# Design review: an antibody Fv against a Bacteroidales DUF306 domain-containing protein

Target sequence: MKQILFFCLAVLGAVSCKSAKENLPLTGVNWVAESLNGKELKMKNSNQQVSITFEKAGKKVAGQAGCNRFFGTYATEEDKLTFSQMGATKMACPNMDIEVTFFKMLDETNRFVIKNDKLSLKNDGNVIAVFKAEKIEKKK

Starting Fv: VH: QITLKESGPTLVKPTQTLTLTCTVSGFSLTDYDVNWIRQPPGKALEWLGVITNEDVTNYNAAFMSRLTITKDNSKNQVVLTMNNMDPVDTATYYCARFENSPDLYAFDYWGQGTLVTVSS VL: DIQMTQSPSSLSASVGDRVTITCKASQDIFNVLAWYQQKPGKAPKLLIYDASSRETGVPDRFSGSGYGTDFTFTISSLQPEDIATYFCQQNFEYPWTFGQGTKLEIK

Here is the predicted structure of the unmutated complex.
């Protein structure tokens, strides 16, 4: 049993012995957007990122939608994911296009997939947003 | 060292225009928002308005008709202009920096404030 | 406009006491709330942001909690230098608004 697992890890290791990594959990990770609706995002500084964090307690979600912060509630069962009770700060911003797009995508989300350090939000079979895990920096 | 300092007249007559200047040091006005807040004697703080690092302004609707905030990035100055002053506008006026980042969302630095008295 | 109702308006306590101040928002502001300390004749100083995050250099005895409409600020062991007025402030929606303040005195 152990030798089969160890040998399979070594033999799966044509692939898996090299770097078999478990998928990160949905919760407790800061997910930073790489793409929205298939469009790659390149942000000049950290205060204009699109990011999302899922909290286990109370099923709360929060993050940045570009200039403004957002908040809400999520529900999940297996690969199903829905967002509800969304709100955002109301700062005056020069361009709201990213925020509007992001909230539309959250509204359309009904599934998710995590593979290693990437989170994909989906509408049925269609990937509509991709996020990468950022290292977790606990506020002291 | 980050500082903000308010300057201008301390006594204004009713109906006159108040002009206050906030001079900042230790940071760039192209990186941070500066707000004006006032505190009438013995009362709560009142937010007046903001000018952002990207030159967007927003004013408290209660003061909007008589309030203008401008800035000069090269002089490190933010200017409050408030028309038609009334004795109820007597207050200590503060300028304050607002941090808008993933790690902080608050007024992190305040000026000392300047008391403006509006009386005949 | 979002009203911030703070309680109590004044408080007298002994050194070493646990002090609790509450703040209630008239609508959901999630965690977008800050706490400030204002000592006599001085400008406000940021203590807590995002309802529960302590600003750098602020002593551990200061803490905050809450989400939605109900928020609590706590000094775990009152010190003589903590004589001040304490304000909550919402920065969720313009106009940004402040609580009336709680004047804290030492017995």

The site on this DUF306 domain-containing protein combined strand residues K60, Q64, R69 and F71 with several loops, notably the stretch from G87 to P94. Target residues carry no prefix here, while H: and L: mark the binder's heavy and light chains. Numbering is sequential along each chain and follows no antibody scheme.

All structures and changes in binding were predicted, and none was measured. Each step made one substitution in the reference, meaning the best design up to that point.

## Step 1: H:T52P

When H:T52P was introduced into the starting design, predicted binding held steady. Threonine at this CDR-H2 position only grazed A92, and proline did the same. Nearby, M91 exchanged its contact with H:N100 for one with L:W96. The threonine hydroxyl appeared dispensable, but proline offered no advantage and was not kept.

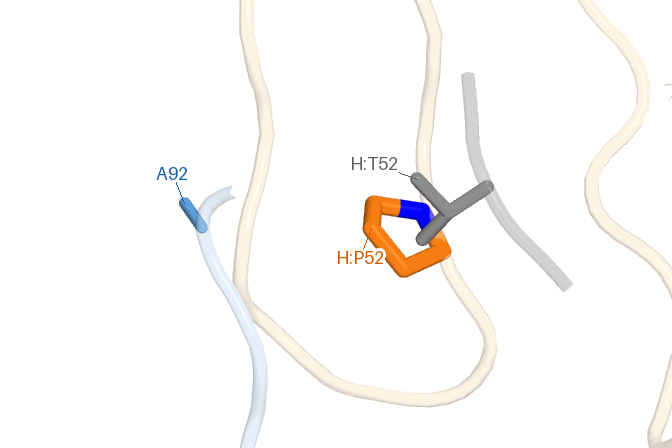
H:T52P beside A92, with the old side chain in gray, the new one in orange and the target in blue. These views use one predicted model apiece and draw its polar contacts as dashes; the text counts only contacts that most of the models share.

## Step 2: H:Y105D

The binder bearing H:Y105D was predicted to perform like the reference. The CDR-H3 tyrosine had lain against R69, T89 and M91, whereas aspartate reached only R69. Hydrogen bonds from H:N100 to C67 and from the H:S101 and H:P102 backbones to R69 disappeared, while L:W96 met M91. A negative charge near the arginine may have offset the losses. Tyrosine stayed.

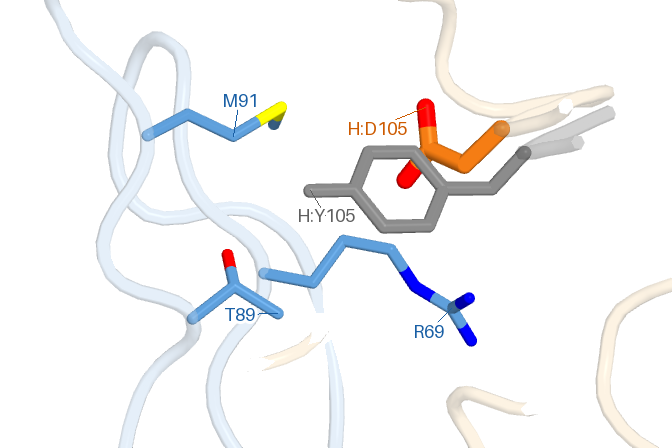
H:Y105D with target residues R69, T89 and M91.

## Step 3: L:D50P

L:D50P seemed to diminish predicted affinity. The CDR-L2 aspartate had formed a salt bridge with R69, but proline made no lasting contact with the target, and the H:P102 backbone also lost its hydrogen bond to R69. Removing the arginine's charge partner was the likeliest cause, although proline may also have strained the loop. The substitution was dropped.

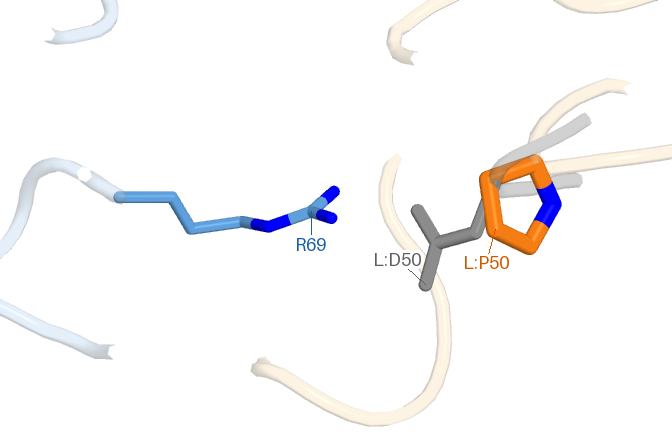
L:D50P with target residue R69.

## Step 4: H:D103Q

H:D103Q appeared not to matter for computed binding. In CDR-H3, a backbone hydrogen bond to K139 gave way to simple packing against that lysine, and the backbone bonds from H:S101 and H:P102 to R69 were lost. Neither those bonds nor the charge at this position seemed essential. The reference was unchanged.

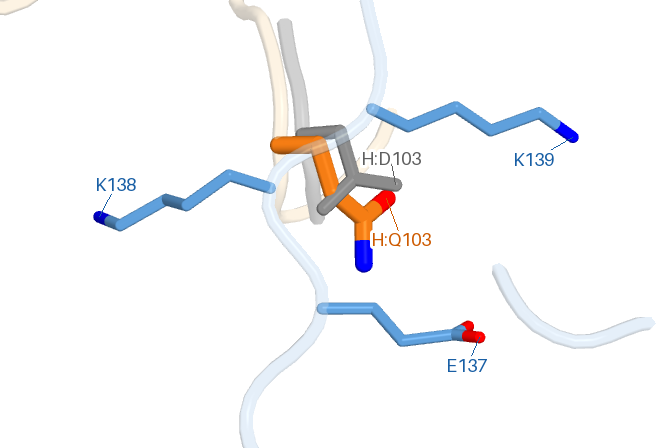
H:D103Q with target residues E137, K138 and K139.

## Step 5: L:N91D

With L:N91D introduced into the reference, predicted binding improved. The CDR-L3 asparagine had merely brushed T89. Aspartate instead formed a salt bridge with R69, and L:V32 settled against the same arginine. An arginine can engage more than one carboxylate, so an acid in addition to L:D50 plausibly outweighed the hydrogen bonds lost from H:N100 to C67 and from H:S101 and H:P102 to R69. This design became the reference.

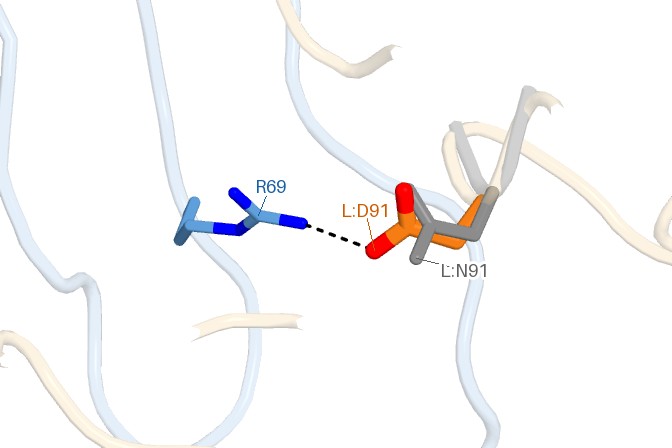
L:N91D with target residue R69.

## Step 6: L:T56W

The Fv carrying L:T56W matched the new reference in predicted binding. Threonine and tryptophan alike made only glancing contact with K140 from CDR-L2. At the rim of the interface, the large ring apparently found little surface to cover, and it was not adopted.

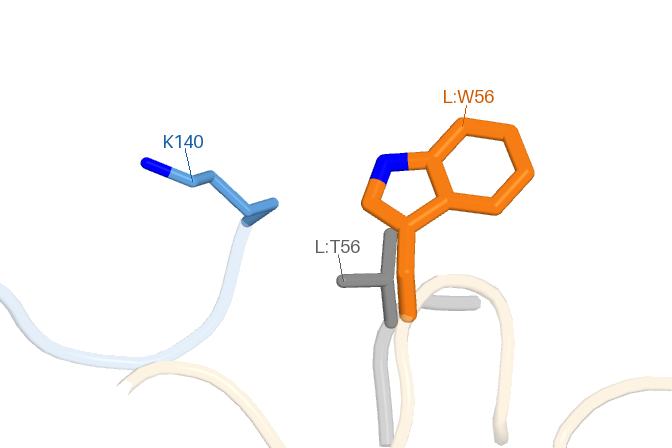
L:T56W with target residue K140.

## Step 7: H:N53G

H:N53G seemed to leave modelled affinity intact. Neither asparagine nor glycine engaged the target consistently from this CDR-H2 position, and contacts elsewhere did not change. The loop apparently tolerated glycine's extra flexibility without benefiting from it. Asparagine was retained.

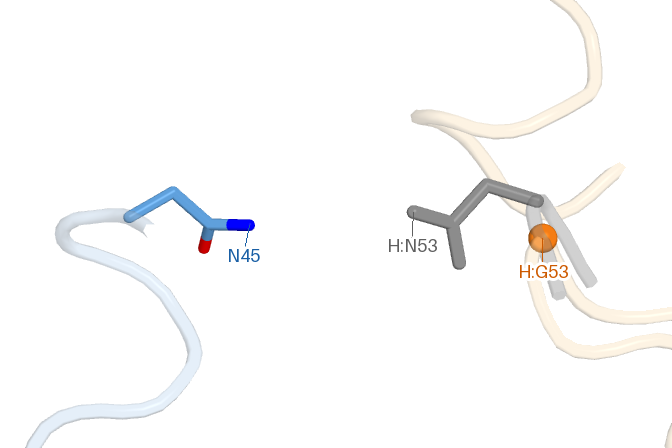
H:N53G with target residue N45.

## Step 8: L:Y94E

L:Y94E appeared to help binding in the prediction. The CDR-L3 tyrosine had rested against M91 alone. Glutamate preserved that contact, added a main-chain hydrogen bond with the K90 backbone, and both touched A92 and hydrogen-bonded to its backbone. In the heavy chain, H:T52 closed on A92, H:S101 met N47, and H:N100 regained its bond to the C67 backbone.

Against these gains, R69 lost its salt bridge with L:D91 and its contact with L:V32. A closer fit along the K90 to A92 backbone probably explained the benefit, since the glutamate itself formed no salt bridge. L:Y94E joined L:N91D in the reference.

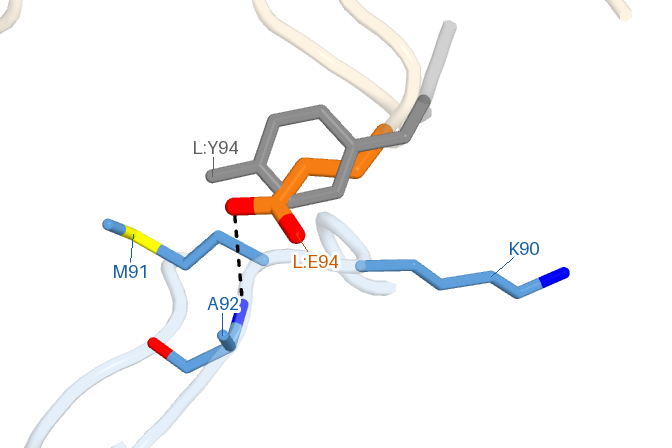
L:Y94E with target residues K90, M91 and A92.

## Step 9: H:D33N

When H:D33N was placed in the reference, computed binding stayed level. Both the acid and the amide sat in CDR-H1 at the fringe of M91 and A92, nonpolar residues that offered no partner for a charge. H:N100 picked up a backbone hydrogen bond to N47 without evident benefit. The substitution was not carried forward.

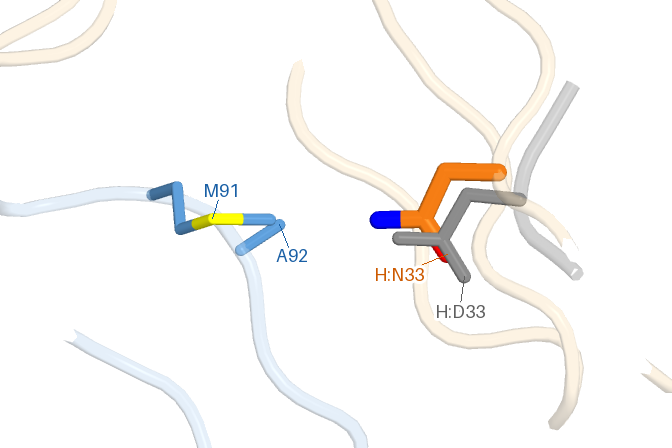
H:D33N with target residues M91 and A92.

## Step 10: L:D91L

The binder bearing L:D91L was predicted to underperform the reference. Direct contacts did not explain this, as aspartate by now only skimmed T89, and so did leucine. Elsewhere, H:E54 gained a hydrogen bond to Q48, and H:N100 replaced H:S101 against N47. Because aspartate was favored over both asparagine and leucine, its charge may have complemented R69 even without a stable salt bridge. L:D91 stayed.

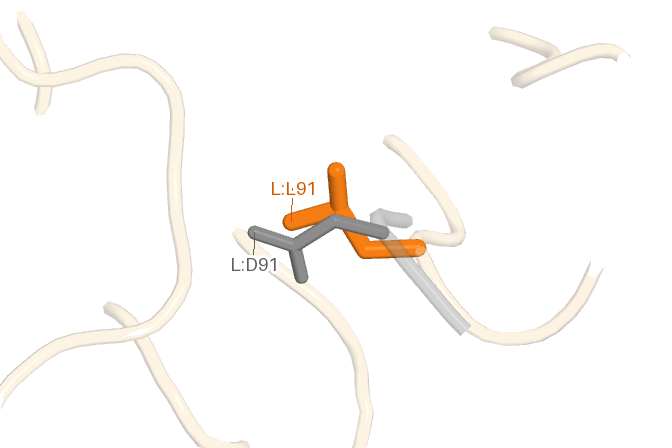
L:D91L, with no target residue near enough to be drawn.

## Step 11: H:N53G

H:N53G, tried again in the L:N91D/L:Y94E background, seemed to preserve predicted affinity. Here the asparagine lightly touched P94, and glycine gave that up. So marginal a contact evidently contributed little, and the reference remained as it was.

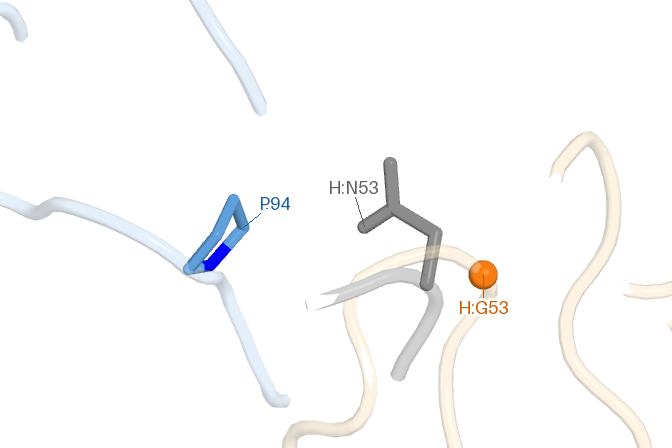
H:N53G with target residue P94.

## Step 12: L:W96F

L:W96F seemed to make no difference to modelled binding. The CDR-L3 tryptophan had leaned on M91, which the smaller phenylalanine scarcely reached, and H:S101 lost contact with N47. Other binder residues also covered M91, which may have made the larger ring dispensable. Tryptophan was kept.

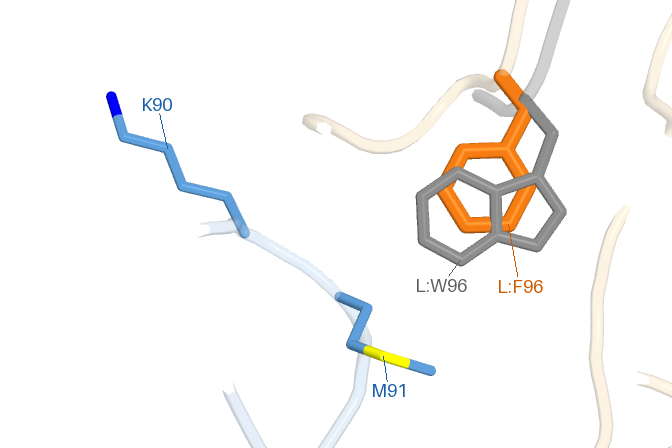
L:W96F with target residues K90 and M91.

## Step 13: H:N100Y

On introduction of H:N100Y, predicted binding held steady. The CDR-H3 asparagine had hydrogen-bonded to the C67 backbone. Tyrosine instead spread across N47, Q48, C67 and M91 and made a backbone hydrogen bond to Q64. H:Y105 gained a hydrogen bond to T89, while L:F92 parted from F71. The broader footprint may simply have balanced the lost bond and aromatic contact. Asparagine remained.

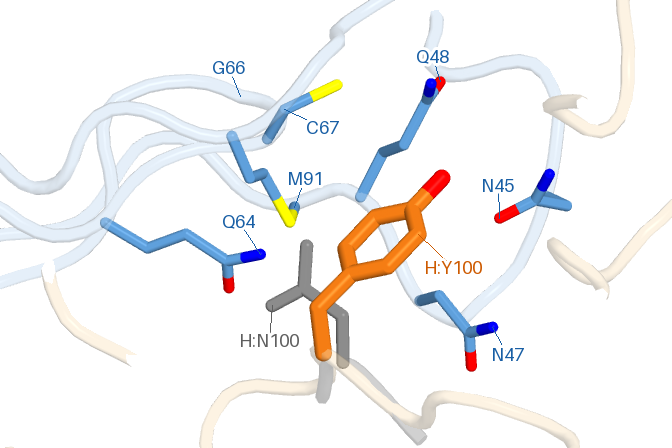
H:N100Y among target residues including N47, Q48, Q64, C67 and M91.

## Step 14: H:Y105T

The Fv with H:Y105T fell short of the reference in computed binding. Threonine touched R69 and hydrogen-bonded to it but lacked the tyrosine's reach to T89 and M91, and H:S101 came away from N47. Aspartate had given up the same reach without penalty in step 2, though in a different background. A short side chain may therefore have needed a negative charge to make up for the missing ring. Threonine was discarded.

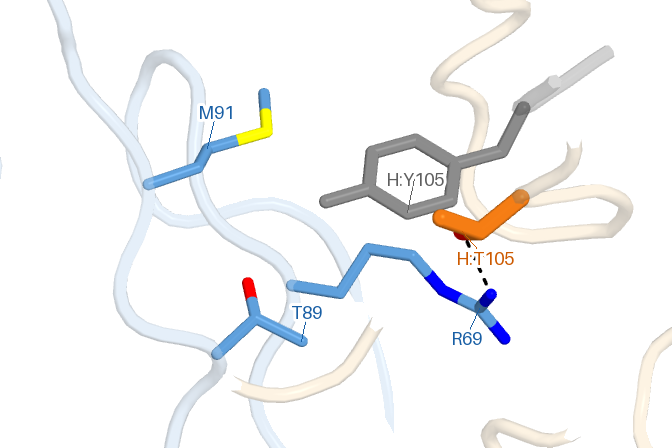
H:Y105T with target residues R69, T89 and M91.

## Step 15: H:F107L

H:F107L seemed to enhance predicted affinity. Neither residue held a contact with the target from this position at the base of CDR-H3. H:V56 gained contact with A92, while H:Y105 left M91, and H:S101 lost both its contact with N47 and an on-and-off backbone hydrogen bond to R69. These shifts did not account for the gain. The position usually lies between the variable domains, so leucine may have adjusted their pairing or the seating of the loop. The substitution was kept.

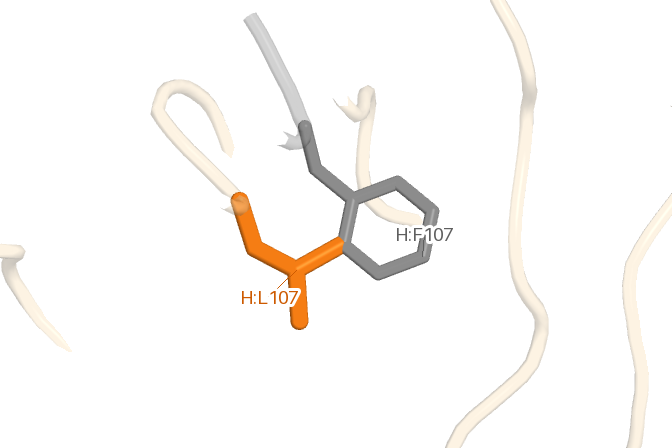
H:F107L, with no target residue near enough to be drawn.

## The final design: H:F107L/L:N91D/L:Y94E

The best design overall: VH: QITLKESGPTLVKPTQTLTLTCTVSGFSLTDYDVNWIRQPPGKALEWLGVITNEDVTNYNAAFMSRLTITKDNSKNQVVLTMNNMDPVDTATYYCARFENSPDLYALDYWGQGTLVTVSS VL: DIQMTQSPSSLSASVGDRVTITCKASQDIFNVLAWYQQKPGKAPKLLIYDASSRETGVPDRFSGSGYGTDFTFTISSLQPEDIATYFCQQDFEEPWTFGQGTKLEIK

This Fv was predicted to bind far better than the starting design, and its interface was modelled with confidence. CDR-L3 ran along A88 to A92, with L:E93 forming a salt bridge to K90. CDR-H2 covered A92 to P94 and hydrogen-bonded to Q48 through H:E54, while CDR-H3 reached Q64, C67, R69 and M91.

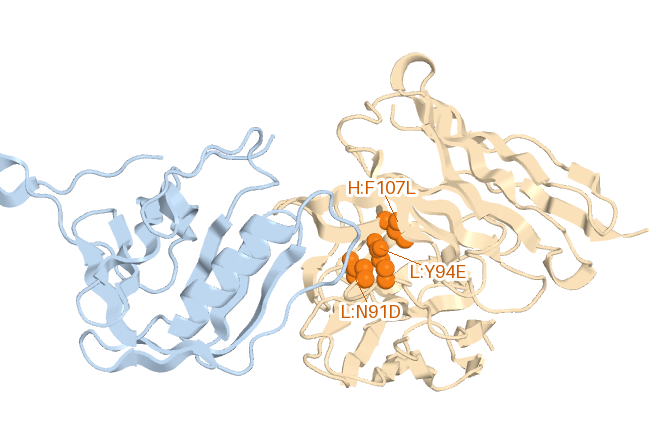
The final complex, with the target in pale blue, the binder in pale orange and the side chains of H:F107L/L:N91D/L:Y94E as orange spheres.

## What this target wants from a binder

The predictions favored negative charge around R69, supplied by the L:D50 salt bridge and by L:D91, with either tyrosine or aspartate at H:105. Along K90 to A92 they favored hydrogen bonds to the target backbone, made by L:F92 and L:E94. Away from the target, they preferred leucine to phenylalanine at H:107.

Nonpolar contacts carried much of the remaining interface. L:F30, L:V32 and L:F92 gathered around F71, H:F98 and L:W96 flanked M91, and H:V56 lay along A92 to P94. Of these, only L:W96 was varied, and it tolerated phenylalanine, so the case for hydrophobic side chains at the others rested on the modelled structure alone.

The substitutions to avoid, by these predictions, were proline at L:50, leucine at L:91 and threonine at H:105. Extra aromatic bulk at L:56 or H:100 brought no expected gain, even where it added contacts.